# Shaping a minibinder against a DUF86 protein

The target is a DUF86 domain-containing protein from the Bacteroidota/Chlorobiota group, or possibly one domain of it. Its binding site is a largely helical surface, with nonpolar patches bordered by polar and charged side chains.

Target sequence: MLERLFKLETNIGELEKFQQKYQIDDLKNDLQVQWILRYGLFESIQIVIDISCHLAAKYNLGNAQTYSDCISLLKKEKYLSGEISERLLGMIGLRNILIHEYVAVDIGMLFGLLNHLDDFRQFASEIKDVV

Starting minibinder, 75 residues: MSREDREWAAFLRSPAGRALLRAFRRYRGGPLTPAEVRRVQRELRAAGLTFSPELILLNMIGIKRYLRRAARRAR

The two are predicted to dock like this:
Amino acid sequence: MLERLFKLETNIGELEKFQQKYQIDDLKNDLQVQWILRYGLFESIQIVIDISCHLAAKYNLGNAQTYSDCISLLKKEKYLSGEISERLLGMIGLRNILIHEYVAVDIGMLFGLLNHLDDFRQFASEIKDVV
Amino acid sequence: MSREDREWAAFLRSPAGRALLRAFRRYRGGPLTPAEVRRVQRELRAAGLTFSPELILLNMIGIKRYLRRAARRAR
């Protein structure tokens, strides 16, 4: 599980480099650049889910039937703070949108999410000692 | 019910999801103006929840699609 935490930190760094390299207009004109952004966000959210569900099972925190249950169990048992847990729950919804709303989602909204990558760092910080 | 729909149902039971559902209903499913997004953001902050405008808007899209699917199933 430490390898997934390392991968998350690597992905955050790559998304920050992406944010420094591109402007919103670059994204609108280049489908391959859009794919990089979409996959980077998707994978980062999926790693959060994978770690969260692993921890819920490792510490026998309860029965998780959904990815959202994994985050909620970590919140309930105080492995995650309430505020970050709620934002992460909203990101599970984003993961589902990234799969199904590929063309319909404004790429500028996705690019704007790069201003909030600290959420992933806060997650990593809160769980790193128990992975 | 699909895995995605179960995830939306779980989210909508959370404090953040409930607040976003109230906003969805208040604004009749959107779309929201920038001022309306800031208003929703302030309401979330008053409940101790900090959401970016982008996260609000993206989840409103997901909520709209989820509720449309739920309405089709109920017919």

Initially, the binder's first helix lies along the target's Tyr67, Leu89 and Ile97. The start of its second helix and a later loop meet the target's Glu86, while its fourth helix covers the target's Met91, Leu94, Met109 and Leu113.

All structures and binding outcomes here come from computation, and none from an assay. Each round makes swaps in the best binder so far, called the template, and is judged against it.

## Round 1: lysine in place of Glu4

This swap is predicted to weaken binding. In the binder's first helix, Glu4 rests against the target's Asn96 and hydrogen-bonds to its His100, whereas lysine only leans on His100. The binder's Glu7 also shifts, leaving the target's Thr66 and Tyr67 for Arg95 and Asn96, and the binder's Arg3 comes near the like-charged Arg95. This rearrangement may account for the loss. The template stays.

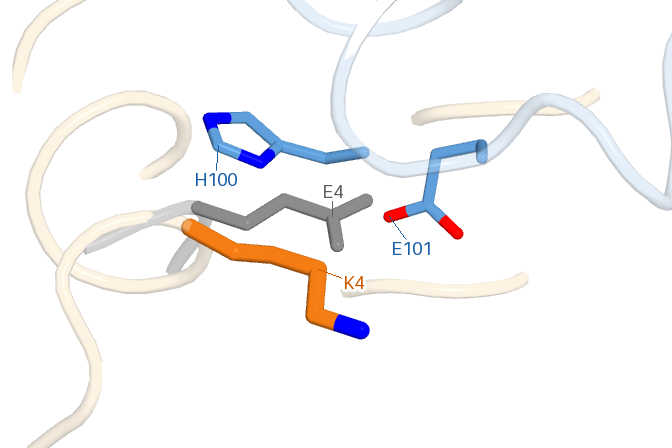
Lysine in place of Glu4 near the target's His100 and Glu101, with the old binder laid onto the new pose, the old side chain gray, the new one orange and target residues blue. Each close-up shows one of several predicted models, with close polar atoms joined by dashes; only those that persist from model to model count as bonds in the text.

## Round 2: glutamate in place of Pro15, arginine in place of Leu55, phenylalanine in place of Leu57, threonine in place of Gly62

Computed binding drops sharply, and the binder adopts a different pose. Position 15 leaves the target's Glu86. In the fourth helix, Arg55 pairs with the target's Asp129, Phe57 trades the target's Met109 for the region around Leu2 and Phe6, and Thr62 meets the target's Ser125. Putting a charge where leucine covered the target's Met91 could disfavor the original pose, but no swap is tested alone. None is kept.

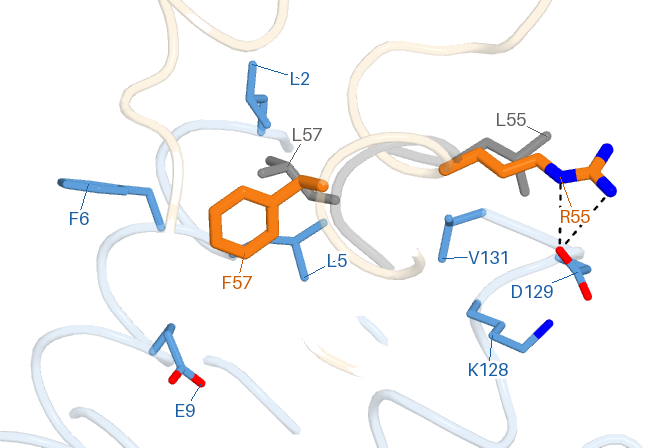
Arginine in place of Leu55 and phenylalanine in place of Leu57 with the target's Leu2, Leu5, Phe6 and Asp129, the old binder laid onto the new pose.

## Round 3: tyrosine in place of Phe11, glutamine in place of Arg65

Predicted affinity is much lower. The binder's Phe11 lies over the target's Leu89 and Gly90; tyrosine hydrogen-bonds to the Leu89 backbone and reaches Gly93 instead of Gly90. Neutral Gln65 still touches the target's Glu101 but loses the salt bridge, and the binder's Pro15 and Ala16 come away from the target's Glu86. These losses seem to outweigh the new bond, and the template is unchanged.

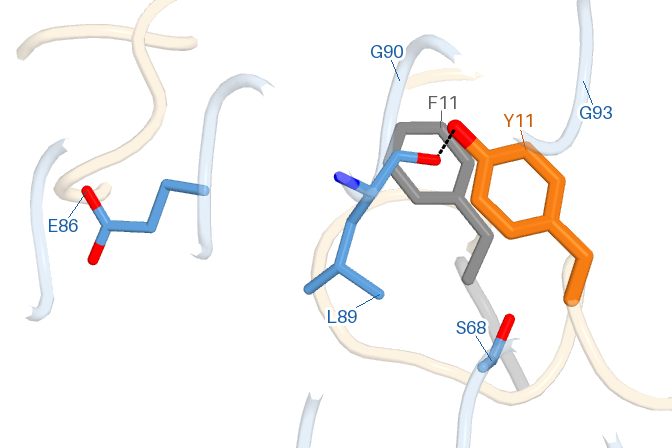
Tyrosine in place of Phe11 beside the target's Glu86, Leu89, Gly90 and Gly93.

## Round 4: leucine in place of Ala10, phenylalanine in place of Leu49

The variant is predicted to bind far more weakly. Leu10 presses on the target's Thr66, which alanine only grazed, and loop position 49 moves from the target's Glu86 to Leu89. The binder's Glu7 loses Thr66 and its hydrogen bond to the target's Tyr67 backbone. The extra bulk may push the first helix out of position. Both swaps are dropped.

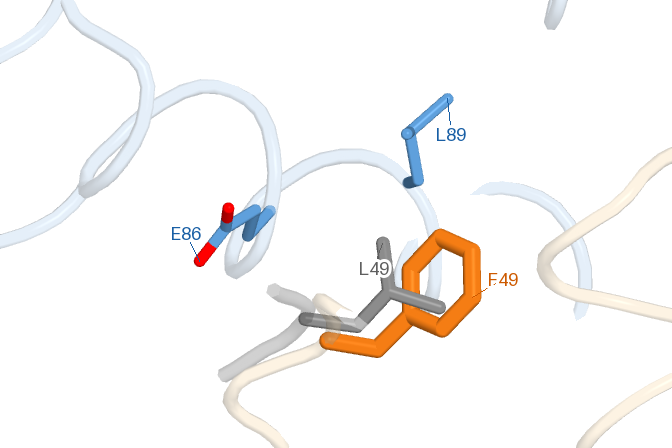
Phenylalanine in place of Leu49 near the target's Glu86 and Leu89, with the old binder laid onto the new pose.

## Round 5: tyrosine in place of Phe51

Computed binding goes up. This loop residue keeps its ring against the target's Glu86 and Arg87, and now also touches Gly90 and hydrogen-bonds to the backbone of Glu86 and Gly90. Glycine leaves the target's main chain accessible, which probably suits a ring tipped with a hydroxyl. Despite a little lost packing at the binder's Ala16 and Leu55, the variant becomes the template.

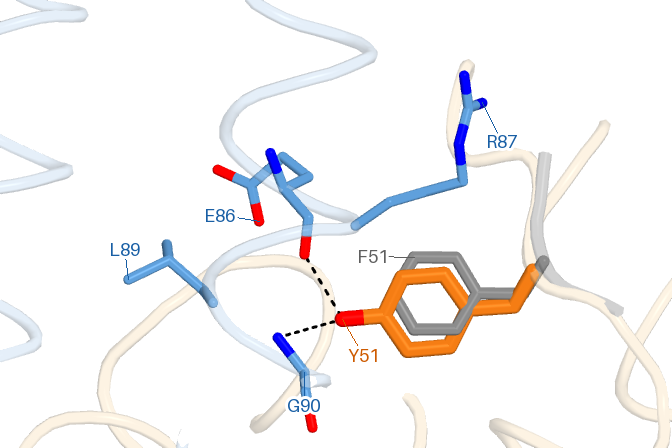
Tyrosine in place of Phe51 with the target's Glu86, Arg87, Leu89 and Gly90.

## Round 6: tyrosine in place of Arg3, tyrosine in place of Glu7

Predicted affinity falls steeply, and no binding position can be assigned reliably. The binder's Arg3 only brushes the target's Tyr67, but Glu7 hydrogen-bonds to the backbone of the target's Tyr67 and Ser68 and to the Ser68 side chain. A carboxylate suits such a cluster of donors, and a bulky ring is unlikely to replace it. The template stays.

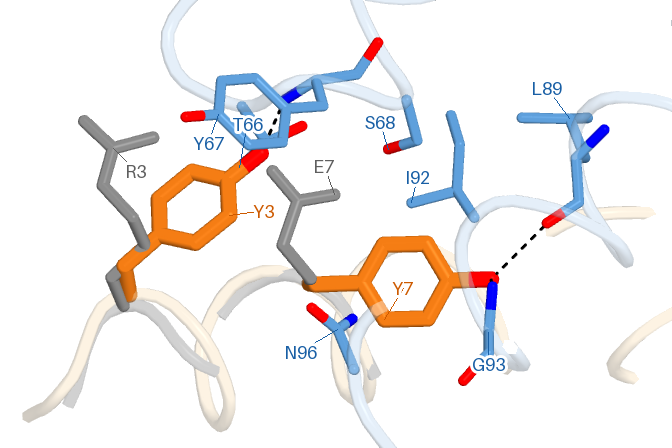
Tyrosine in place of Arg3 and of Glu7 near the target's Thr66, Tyr67, Ser68 and Ile92.

## Round 7: alanine in place of Leu55, isoleucine in place of Arg65

Binding is predicted to be much weaker, with the pose left uncertain. In this template, the binder's Leu55 covers the target's Met91, while Arg65 makes no lasting contact. Shrinking leucine may leave a nonpolar gap, though the isoleucine could also contribute. Neither swap is retained.

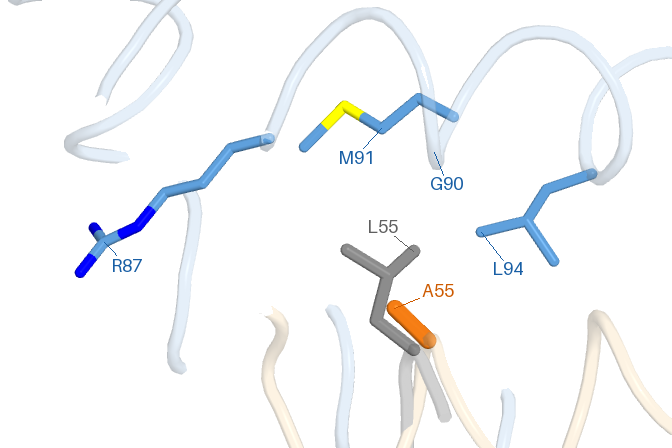
Alanine in place of Leu55 facing the target's Arg87, Gly90, Met91 and Leu94.

## Round 8: alanine in place of Glu4, glycine in place of Ala16

Computed binding is about the same. Position 4 moves from the target's Asn96 to His100, and position 16 loses its backbone hydrogen bond to the target's Glu86. The binder's Tyr51 lets go of the target's Gly90, but its Glu54 gains a hydrogen bond to the target's His116. Gains and losses may cancel, and the template stays.

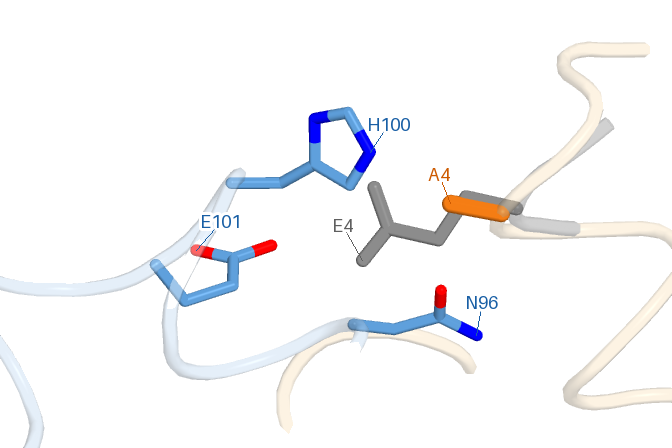
Alanine in place of Glu4 near the target's Asn96, His100 and Glu101.

## Round 9: leucine in place of Glu7, lysine in place of Tyr51, alanine in place of Leu57, leucine in place of Ile61

Predicted affinity is far lower, and no dependable pose emerges. Leucine cannot make Glu7's side-chain hydrogen bonds, lysine lacks Tyr51's ring, and alanine offers less surface to the target's Met109. The binder's Ile61 only skims the target's Ala104 and Met109. With so much removed together, the cause cannot be singled out, and all four are discarded.

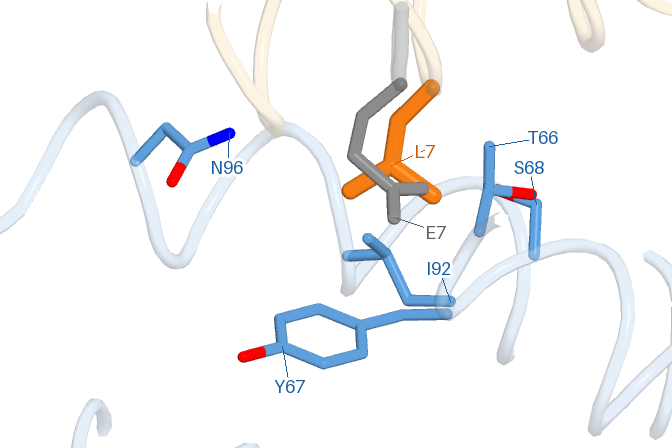
Leucine in place of Glu7 near the target's Thr66, Tyr67 and Ser68, with the variant laid onto the earlier design's pose.

## Round 10: glutamine in place of Arg3, aspartate in place of Pro34

Predicted affinity hardly moves. Position 3 exchanges a glancing contact with the target's Tyr67 for equally faint ones with Gln65 and Thr66. Position 34, in the third helix, has no regular contact before or after. Both appear peripheral, and the template stands.

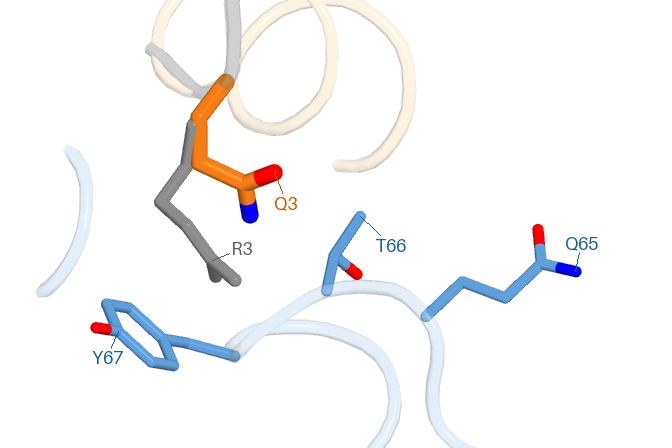
Glutamine in place of Arg3 beside the target's Gln65, Thr66 and Tyr67.

## Round 11: lysine in place of Glu4, alanine in place of Ser14

This pair is predicted to bind more tightly. Lys4 leaves the target's Asn96 for His100 and forms a salt bridge with Glu101. Loop position 14 still only grazes the target's Glu86 and Leu89, but the binder's Ala16 regains its packing against Glu86, while Leu58 loses the target's Leu110.

Lysine alone lowered computed binding in round 1, where that bridge was absent. Its effect therefore seems to depend on context, perhaps on Tyr51 or Ala14, and the gain may also come from Ala14 itself. Both swaps enter the template.

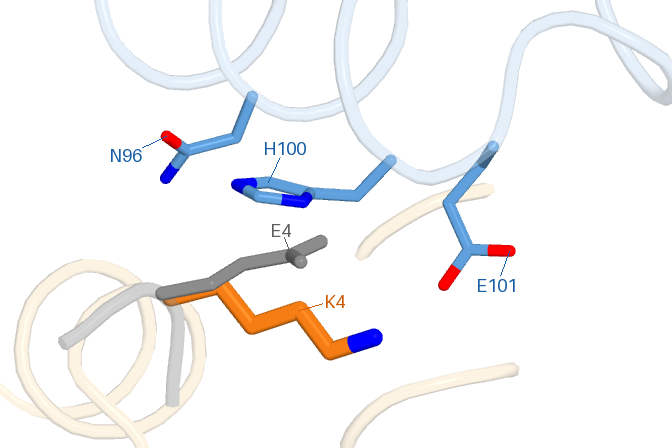
Lysine in place of Glu4 with the target's Asn96, His100 and Glu101.

## Round 12: glutamine in place of Arg3, valine in place of Ile61

Computed binding is essentially unchanged. Gln3 again brushes the target's Gln65 and Thr66, and valine, like isoleucine, only just reaches the target's Ala104. Trimming such marginal contacts apparently costs little. The template stays.

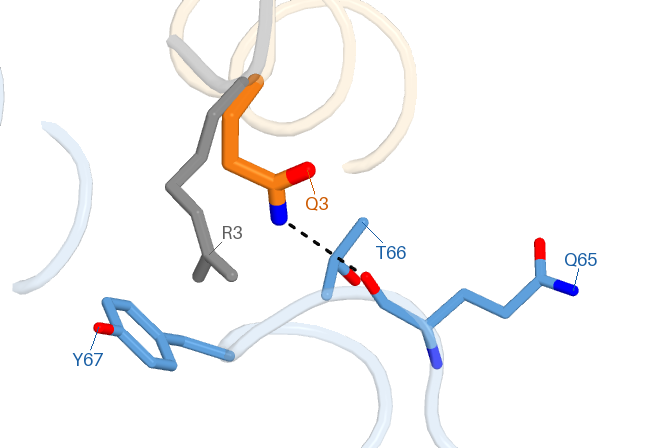
Glutamine in place of Arg3 near the target's Gln65, Thr66 and Tyr67.

## Round 13: phenylalanine in place of Leu44, glutamate in place of Arg68

Predicted affinity is higher. Neither position, in the third and fourth helices respectively, holds a contact with the target before or after. Elsewhere, the binder's Leu55 gains packing against the target's Arg87, and its Thr50 loses a backbone hydrogen bond to that residue. These contacts do not explain the gain, which might reflect the binder's own packing or charge. Both swaps are carried forward.

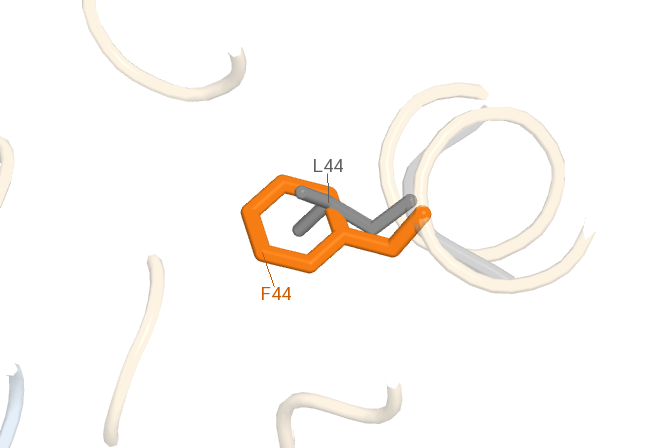
Phenylalanine in place of Leu44, with no target residue close enough to draw.

## Round 14: lysine in place of Arg6, tryptophan in place of Thr50, isoleucine in place of Leu57, phenylalanine in place of Leu58

Computed binding rises. Phe58 keeps leucine's contacts with the target's Met109 and Leu113 and extends to Leu94, Val105 and Leu110. In the loop, Trp50 gives up a hydrogen bond to the target's Glu83 and rests against His116. Ile57 stays on the target's Met109, and Lys6 remains at the fringe near Thr66. Fuller coverage of the nonpolar patch is a plausible explanation, although no swap is isolated. All four join the template.

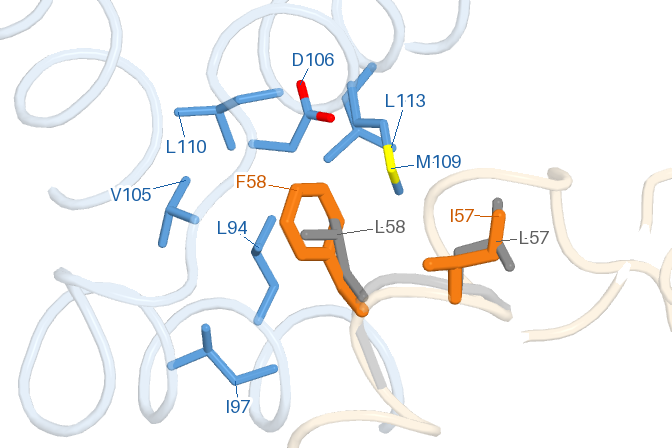
Phenylalanine in place of Leu58 and isoleucine in place of Leu57 among the target's Leu94, Val105, Met109, Leu110 and Leu113.

## Round 15: glutamine in place of Trp8, histidine in place of Ala16, asparagine in place of Leu55, tyrosine in place of Phe58

The variant is predicted to bind much more weakly and has no trustworthy pose. In the template, Trp8 covers the target's Gly93, Asn96 and Ile97, Leu55 covers Gly90 and Met91, and Phe58 fills the nonpolar patch. Polar groups there may be buried without partners, while histidine may crowd the target's Glu86. The set is dropped.

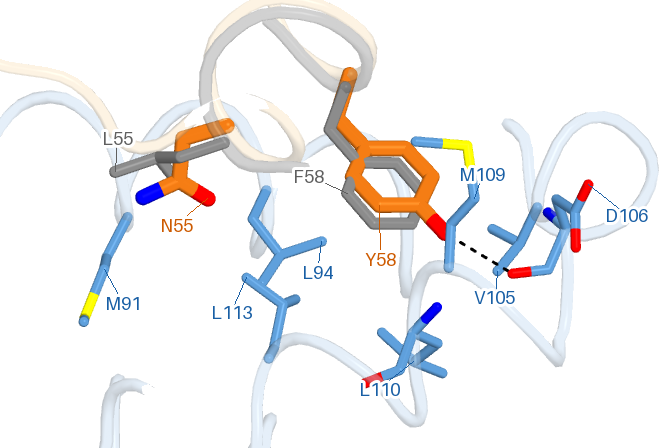
Tyrosine in place of Phe58 and asparagine in place of Leu55 near the target's Met91, Leu94, Met109 and Leu113.

## Round 16: arginine in place of Glu7, methionine in place of Arg69

Computed binding goes down sharply, and the placement becomes unreliable. Arginine reverses the charge facing the target's Tyr67 and Ser68 and cannot accept their hydrogen bonds. Methionine removes the fourth helix's salt bridge from Arg69 to the target's Glu101. Either loss could matter, and the template stays.

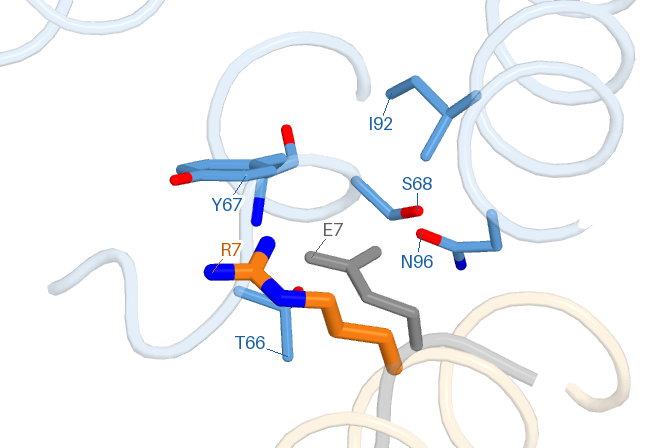
Arginine in place of Glu7 near the target's Thr66, Tyr67 and Ser68, with the variant laid onto the earlier design's pose.

## Round 17: glutamate in place of Ala9, glutamine in place of Ala16

Predicted affinity is much lower, again without a credible pose. The binder's Ala9 has no persistent contact, but Ala16 sits against the target's Glu86 and hydrogen-bonds to it through the backbone. A longer side chain may obstruct that approach, although Glu9 cannot be cleared of blame. Neither swap is kept.

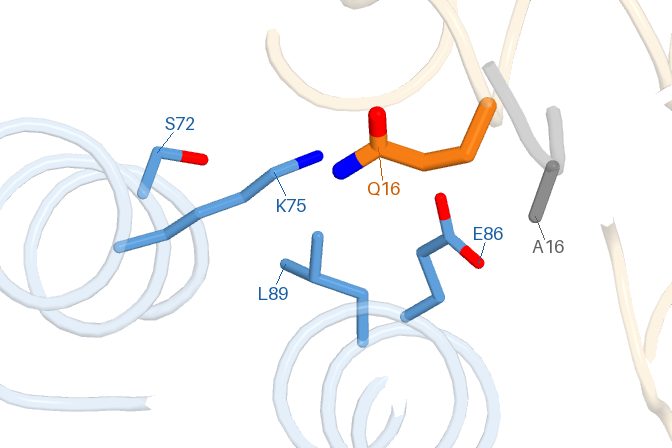
Glutamine in place of Ala16 near the target's Ser72, Lys75, Glu86 and Leu89.

## The resulting binder

The best design is the template from round 14, carrying Lys4, Lys6, Ala14, Phe44, Trp50, Tyr51, Ile57, Phe58 and Glu68. It is predicted to bind far more tightly than the starting binder, and its interface is modelled with confidence.

Final sequence: MSRKDKEWAAFLRAPAGRALLRAFRRYRGGPLTPAEVRRVQREFRAAGLWYSPELIIFNMIGIKRYLERAARRAR

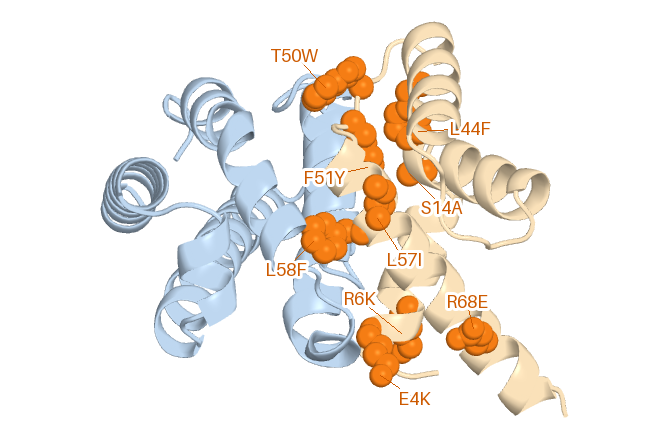
The whole final complex, with the target pale blue, the binder pale orange and side chains that differ from the start as orange spheres.

## What the predictions favor for this target

The predictions favor nonpolar cover along the target's helices: binder Trp8 over Gly93 and Ile97, Phe11 over Leu89 and Gly90, Leu55 against Met91, Ile57 against Met109, and Phe58 in the patch from Leu94 to Leu113. The binder's Trp50 adds cover at the target's His116.

They also favor well-placed polar groups. Binder Tyr51, hydrogen-bonded to the target's backbone at Glu86 and Gly90, is the only gain traced to a single swap. Binder Glu7 suits the donors at the target's Tyr67 and Ser68, and Arg65 and Arg69 complement the target's Glu101. Binder position 16 seems to need a small residue beside the target's Glu86, while positions 3, 34 and 61 appear more forgiving.

The changes to avoid are replacing the binder's Glu7, enlarging Ala16, and making Leu55 small or polar. Each is tested only alongside other swaps, but every variant carrying one has a much lower predicted affinity.